# Designing a minibinder for precorrin-2 dehydrogenase

The target is precorrin-2 dehydrogenase from Bacillota, possibly a single domain of it.

Target sequence: MMTPLLFNLKNKKALVVGGGKVAARRIVILLENGMQVIAVSPDFSEGIIKTENNQLTLIYASYHKDQLADIDLAVAATDNRALNGQIKKDCQAQKIWCNRVDDPDDSDFIFPSVIRRGDLTLSVCTEGASPFLTKQIVAELAEHYDDSYTEKTALLRLLRQAVLAGDGSPNEKTAELKALSRCSNAELRSKLGK

Starting binder sequence: SEEDREHLRRVRELMRRYRRIRRELRALESFTEEDEQMLRAILRFLRQVARAKENREENLEVAELFLNFAQRVLRAVEEADERRRQ

A model of the two together, with the target as the first chain:
Amino acid sequence: MMTPLLFNLKNKKALVVGGGKVAARRIVILLENGMQVIAVSPDFSEGIIKTENNQLTLIYASYHKDQLADIDLAVAATDNRALNGQIKKDCQAQKIWCNRVDDPDDSDFIFPSVIRRGDLTLSVCTEGASPFLTKQIVAELAEHYDDSYTEKTALLRLLRQAVLAGDGSPNEKTAELKALSRCSNAELRSKLGK
Amino acid sequence: SEEDREHLRRVRELMRRYRRIRRELRALESFTEEDEQMLRAILRFLRQVARAKENREENLEVAELFLNFAQRVLRAVEEADERRRQ
């Protein structure tokens, strides 16, 4: 039903309709992904107002479908279910993908739980079957794949370039790369110092 | 915050060192595409360190190791260029 894809959203434009805590969380995620974000609401929570990012534009207004012009993605994050449904219908008419925060089944995309450790991305989704199971699995993965993986993925990336640049048959390079993936961070650091 | 400013100051010092190494490497005739990929990997990590809220000190130590490695590559490429001139 839902297909996991990784999108490069840098410099794409998002419209977030809503000014509450859910809208705030969506705005932060979209900004962290490098999007230009236009947020529309009569009022905004303090968390949104205090967000300092030159890619965020706040419009103190009610939603109007003309605000969808030149938008790549939309998030309907109001506390009004009928309005969120109307935003989805307007998006569908304009072929804009829309997330309804109140109805994942009527959404073109959803925001799964995400763990990031440098170049490592882990994502967990039960499609609404159990938010508690999702939270449990995320906690277990975050503990197992801790912040040392930021360093590990960076070390592996750099050492991969060194292996590929070296003198070896393709088979020897493949074996060396496989062996690197099994090394501890201390072992990887040592290989870099030699 | 004051911690964030100090962190970014330290990252800027590492970035200046990175740019110096990159400039010197790119000027050498024996510079290769593999050397360019190494430089890209280091820059990618420095950007991650700049944005990080966790493990800042450990990540700065690893960034130093990356730059020390790049410095050794620079010396090797310089030696290769010197051998060509002789």

All structures and effects on binding described here are computed predictions, not measurements.

## 1. A41M and V62K

Do the binder substitutions A41M and V62K together bring a gain, a loss or no change?

Prediction: A large loss. The starting design remains the running best.

A41, on the binder's second helix, rests against target R157 and L158, while V62, on the third helix, lies against target E151. Both replacements are much longer, and the variant cannot be placed on the target with confidence. Lysine might look like a natural partner for a glutamate, but a favorable charge helps only if the side chain fits. Crowding is a plausible cause, although the loss cannot be assigned to either substitution alone.

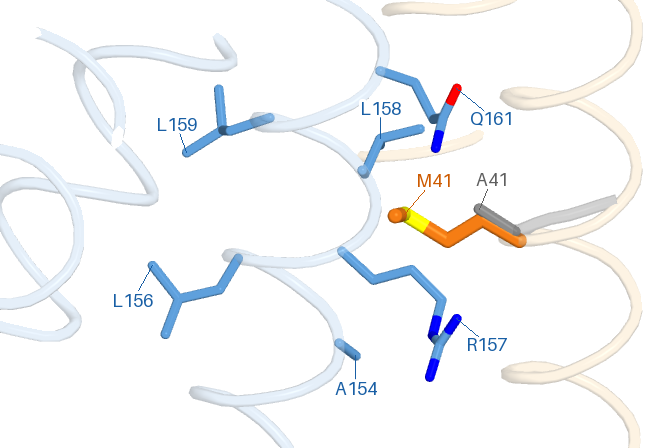
A41M laid onto the earlier design's pose, with the old side chain in gray, the new one in orange and target residues, including R157 and L158, in blue. Only one of the repeated predictions is pictured each time, with dashes for its possible hydrogen bonds; the discussion ignores those that don't recur across predictions.

## 2. E58A

What is your view: does E58A make the binder stick better to the target?

Prediction: No, the computed binding stays roughly where it was, and the substitution is not kept.

Binder E58, on helix 3, sits close to another negative charge, target E151. Alanine removes that potential repulsion but offers only a glancing contact with target R189. The like charges probably cost little to begin with, perhaps because flexible side chains can turn away from each other.

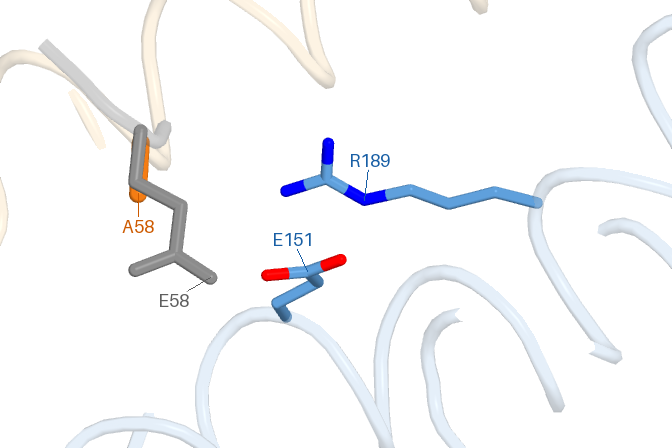
E58A with target residues E151 and R189.

## 3. F45S and Q48N

What is the verdict on F45S combined with Q48N?

Prediction: Strongly detrimental. The starting design is still the running best.

Both positions lie on binder helix 2. F45 covers target A154, and Q48 lies against target G118 while hydrogen bonding to D119 in the same loop. After the substitutions, no reliable bound arrangement emerges. Serine gives up a broad nonpolar ring, and asparagine holds its amide on a shorter arm than glutamine. Lost surface, lost reach or both could be responsible.

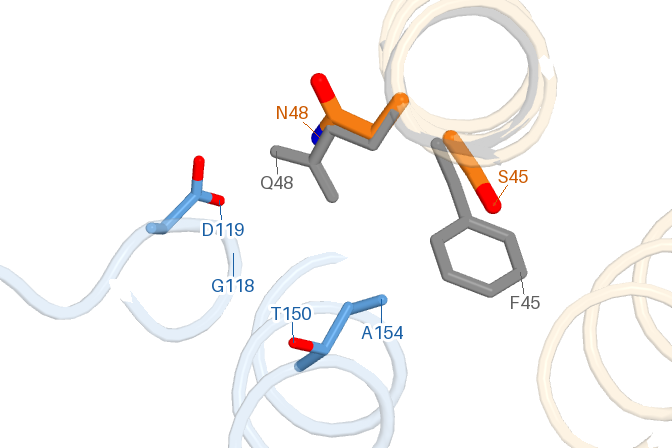
F45S and Q48N laid onto the earlier design's pose, with target G118, D119, T150 and A154.

## 4. A41Q

In the computational model, does A41Q tighten or loosen the complex?

Prediction: It loosens the modelled complex, so alanine stays.

This time binder position 41 changes alone. Alanine fits a single methyl group against target R157 and L158, whereas with glutamine the binder's placement becomes uncertain and no new contacts can be trusted. The likely lesson is that a long side chain lacks room here, even one that can form hydrogen bonds.

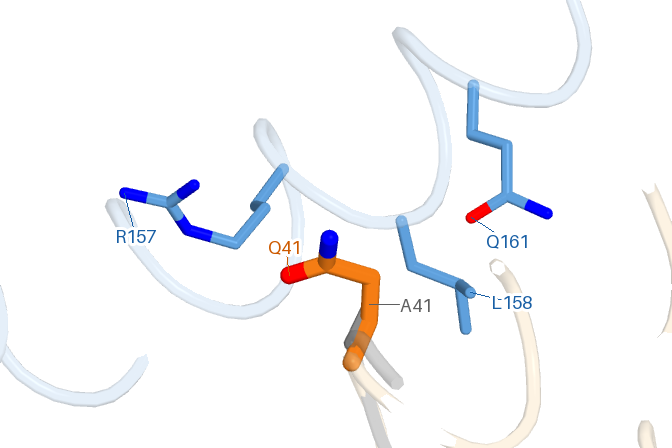
A41Q with target residues R157, L158 and Q161.

## 5. V62T

Gain, loss or no change from V62T?

Prediction: A large gain. This variant becomes the running best.

Threonine is about the size and shape of valine, with a hydroxyl in place of one methyl group. Binder T62 preserves the close contact with target E151, adds a hydrogen bond to it and also meets target L155. Elsewhere, binder Q37 and M38 gain backbone hydrogen bonds with target Q161, and binder F45 comes against target E151.

The substitution appears to give the target's carboxylate a polar partner without demanding extra space. The accompanying adjustments along helix 2 may contribute as well.

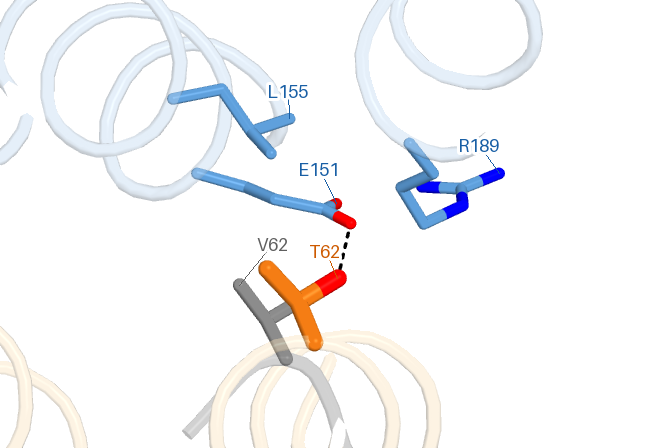
V62T with target residues E151, L155 and R189.

## 6. R44Y and Q48Y

Would you expect R44Y and Q48Y together to help the binder hold on to the target?

Prediction: Yes, the computed binding improves. Both tyrosines join T62 in the running best.

On helix 2, binder R44 forms a salt bridge with target D119 but also sits near the positive charge of target R157. Y44 gives up both the attraction and the repulsion, and lies against target G118 and D119. Binder position 48 leaves that loop, where its glutamine made a hydrogen bond, and its new ring settles against target D147 and T150.

The binder as a whole shifts. Its D35 now hydrogen bonds to target Q161, and its Q37 contacts and hydrogen bonds to target R157. The backbone bonds to target Q161 disappear, as does the contact between binder F45 and target A154. Broad aromatic surfaces may suit this end of the site, but neither tyrosine can be credited separately.

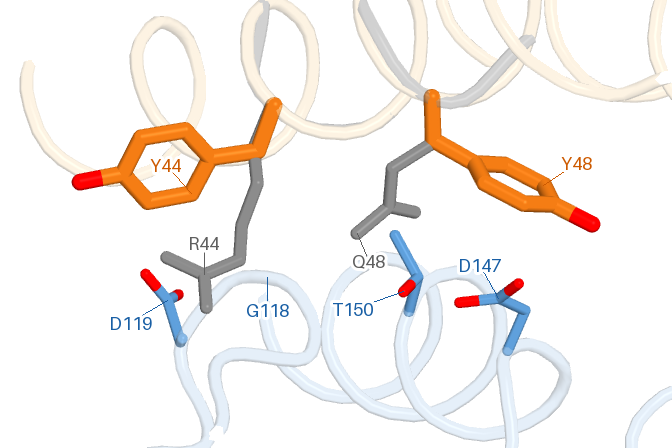
R44Y and Q48Y, with the old binder laid onto the new pose, beside target G118, D119, D147 and T150.

## 7. L65Y

How would you judge L65Y?

Prediction: Highly detrimental. The running best keeps its leucine.

Binder L65, on helix 3, nestles against target R189 and L192. With tyrosine there, the model finds no convincing way to seat the binder. Leucine is well suited to touching another leucine and the hydrocarbon stem of an arginine, and a larger, rigid ring with a polar tip probably disrupts that fit.

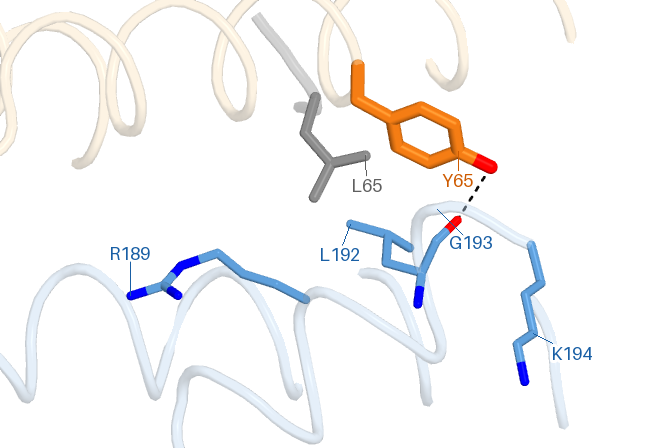
L65Y with target residues R189, L192, G193 and K194.

## 8. D35Q

Does D35Q make the modelled complex tighter or looser?

Prediction: Neither; it is about as stable as before in the model, and D35 is retained.

Binder D35, on helix 2, hydrogen bonds to target Q161, which the new glutamine only grazes. Meanwhile, binder E34 gains a salt bridge with target R160, and binder F69 gains contact with target Q161. These additions may offset the lost bond, or that bond may simply be worth little.

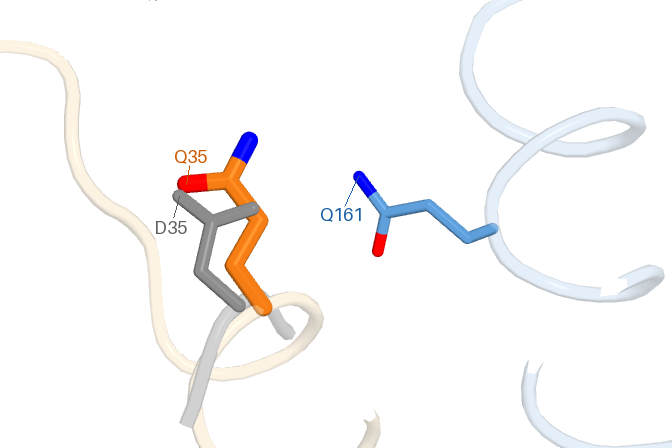
D35Q with target residue Q161.

## 9. Y48R

Is Y48R a gain, a loss or no change?

Prediction: A loss. Y48 stays in the running best.

Like the tyrosine, binder R48 lies against target D147 and T150. It even adds a salt bridge to D147 and a hydrogen bond to that residue's backbone. Farther away, binder F69 gains contact with target Q161, but binder M38 loses it, and binder R72 loses its hydrogen bond to the backbone of target L192.

New polar contacts do not guarantee a better design. Arginine must shed water and give up flexibility to make them, and those costs, together with the distant losses, may outweigh the benefit.

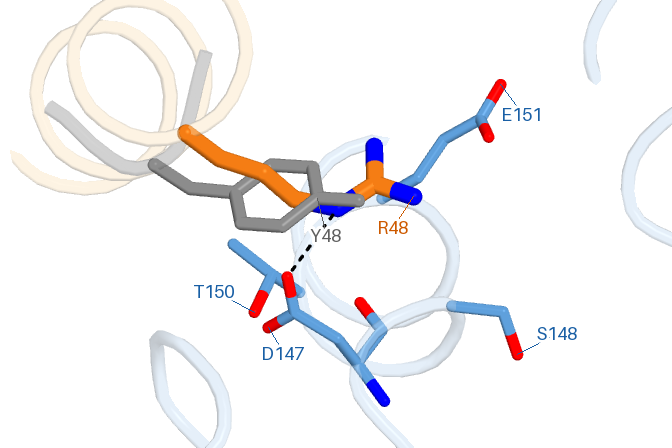
Y48R with target residues D147, S148, T150 and E151.

## 10. F66V

In your view, does F66V improve the binder's grip on the target?

Prediction: No, the expected binding is far worse, and the substitution is dropped.

From helix 3, binder F66 spans a nonpolar patch formed by target A154, L155, L158 and L192. Valine reaches only L158. Binder A41 also loses contact with target A154, and binder L65 with target L192. New contacts from binder F45 to target A154 and binder E58 to target R189 do not make up the difference. The smaller side chain probably leaves the hydrophobic center of the interface underfilled.

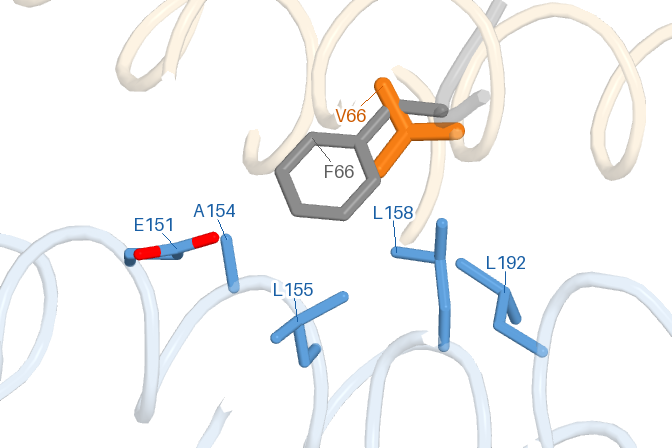
F66V with target residues E151, A154, L155, L158 and L192.

## 11. A41S

What is your verdict on A41S?

Prediction: Beneficial. S41 is carried forward in the new running best.

At this stage, binder A41 sits against target A154 and R157. Serine preserves those contacts and adds hydrogen bonds to target D119 and R157. Glutamine, tried here on the starting design, is polar too and fared worse than alanine, so size seems to be the distinction. As at binder position 62, a compact side chain with a hydroxyl appears to reach polar partners without crowding them.

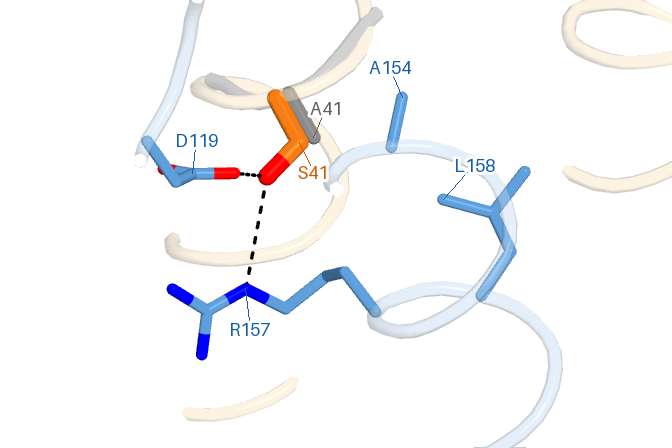
A41S with target residues D119, A154, R157 and L158.

## 12. M38S and F69V

In the model, do M38S and F69V together tighten or loosen the complex?

Prediction: They loosen the computed complex, and neither is kept.

Binder M38, on helix 2, lies along target L158 and Q161, whereas serine offers only a hydrogen bond to Q161. Binder F69, on helix 3, covers target L158, Q161, A162 and L192, of which valine retains just L192. The hydrogen bonds from binder D35 to target Q161 and binder R72 to target L192 also go, and binder S41 fits less closely against target R157.

Both substitutions strip nonpolar surface from around target L158. That is a reasonable explanation for the loss, though their individual shares are unknown.

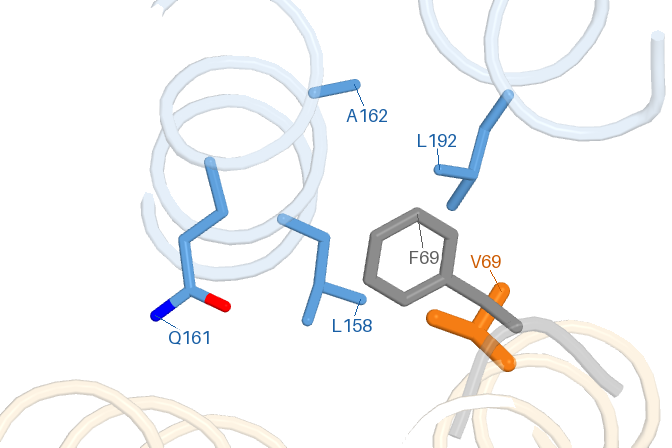
F69V with target residues L158, Q161, A162 and L192.

## 13. E58D and R72K

Gain, loss or no change from pairing E58D with R72K?

Prediction: Essentially no change. The running best stands.

Both substitutions shorten a helix 3 side chain while preserving its charge. Binder E58 by now forms a salt bridge with target R189, but aspartate makes no lasting contact. Binder R72 hydrogen bonds to the backbone of target L192, while lysine merely brushes target K194. Since both interactions vanish with little effect, they are probably peripheral, with water able to stand in for them.

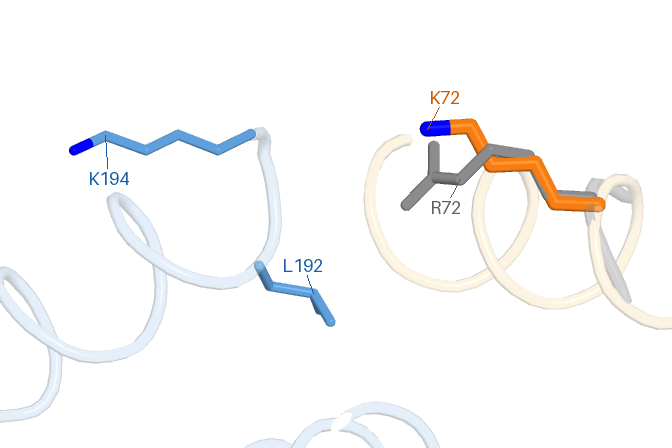
R72K with target residues L192 and K194.

## 14. E34I and Y48A

Do you think E34I with Y48A makes the binder stick better?

Prediction: No, the modelled binding gets worse, so the running best is unchanged.

On helix 2, binder E34 hardly reaches target Q161, and isoleucine makes fuller contact with it. Binder Y48 covers target D147 and T150, but alanine is left with only a faint touch on T150. Losing the ring is a plausible cause, consistent with Y48R, although this variant does not separate the two substitutions.

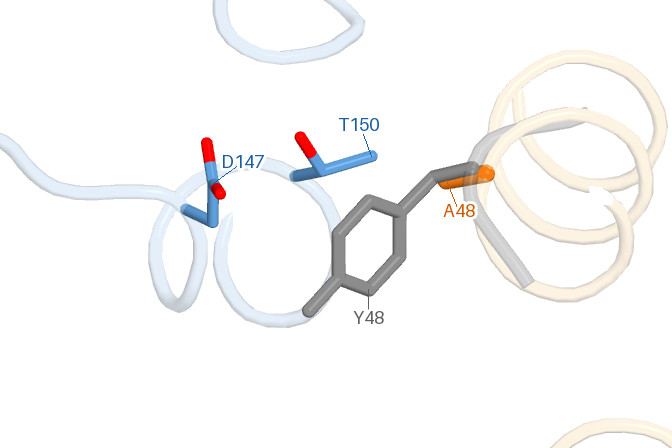
Y48A with target residues D147 and T150.

## 15. F66Y

Is F66Y beneficial, detrimental or neutral?

Prediction: Severely detrimental. F66 is retained.

Tyrosine adds only a hydroxyl to the binder ring that covers target A154, L155, L158 and L192, yet the variant has no dependable bound structure. In this nonpolar setting, the hydroxyl may lack both room and a hydrogen bond partner. Taken with F66V, the result suggests that the patch is selective for the size and the oily character of phenylalanine.

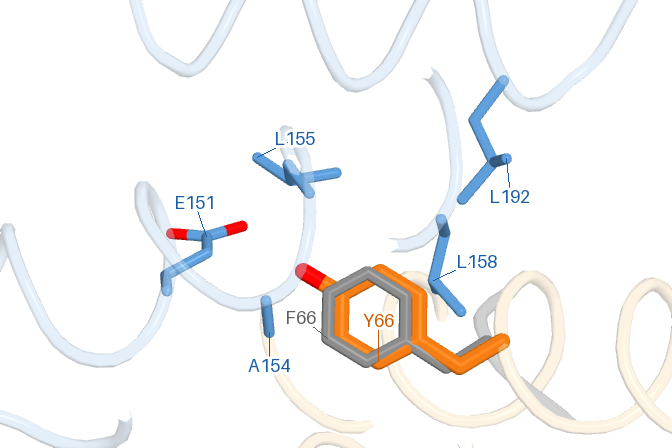
F66Y with target residues E151, A154, L155, L158 and L192.

## 16. E34K

Does E34K tighten or loosen the computed complex?

Prediction: Neither; the modelled binding is about the same, and the substitution is not adopted.

Binder position 34 only skims target Q161, whether it holds glutamate or lysine. Tolerance of a full charge reversal suggests that it lies at the rim of the interface and contributes little.

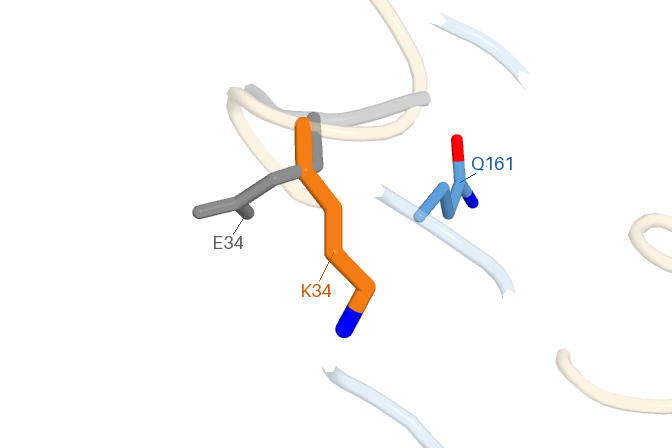
E34K with target residue Q161.

## What this target wants from a binder

The overall best design is variant 11, which carries A41S, R44Y, Q48Y and V62T. It is predicted to bind far better than the starting design, with a confidently modelled interface.

Final binder sequence: SEEDREHLRRVRELMRRYRRIRRELRALESFTEEDEQMLRSILYFLRYVARAKENREENLETAELFLNFAQRVLRAVEEADERRRQ

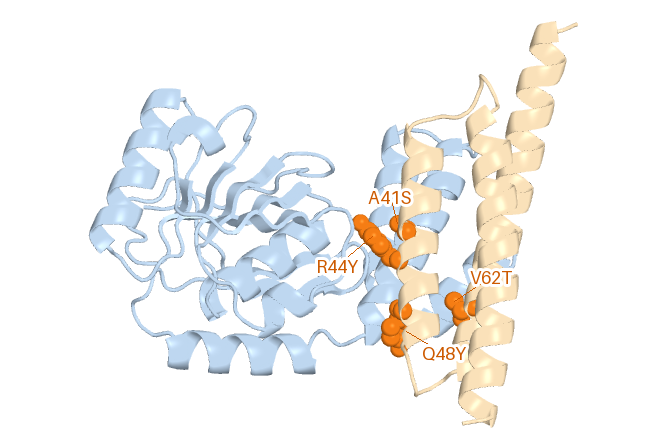
The whole final complex, with the target in pale blue, the binder in pale orange and the side chains that differ from the start as orange spheres.

The predictions favor a nonpolar core built from binder helices 2 and 3, centered on phenylalanine at position 66 against target A154, L155, L158 and L192. Binder L65, M38, I42 and F69 surround it, though M38 and F69 are tested only together and I42 not at all.

Beside that core, they favor small hydroxyl side chains: serine at binder position 41 for target D119 and R157, and threonine at binder position 62 for target E151. Along helix 2 they favor aromatic rings, with binder Y44 over target G118 and D119, binder F45 over target T150 and E151, and binder Y48 over target D147 and T150. Of these rings, only Y48 is tested on its own. Binder positions 34, 35, 58 and 72 appear more forgiving.

The changes to avoid, according to the predictions, are a long side chain at binder position 41, tyrosine at 65 or 66, smaller side chains in the nonpolar core, and trading the ring at 48 for a salt bridge.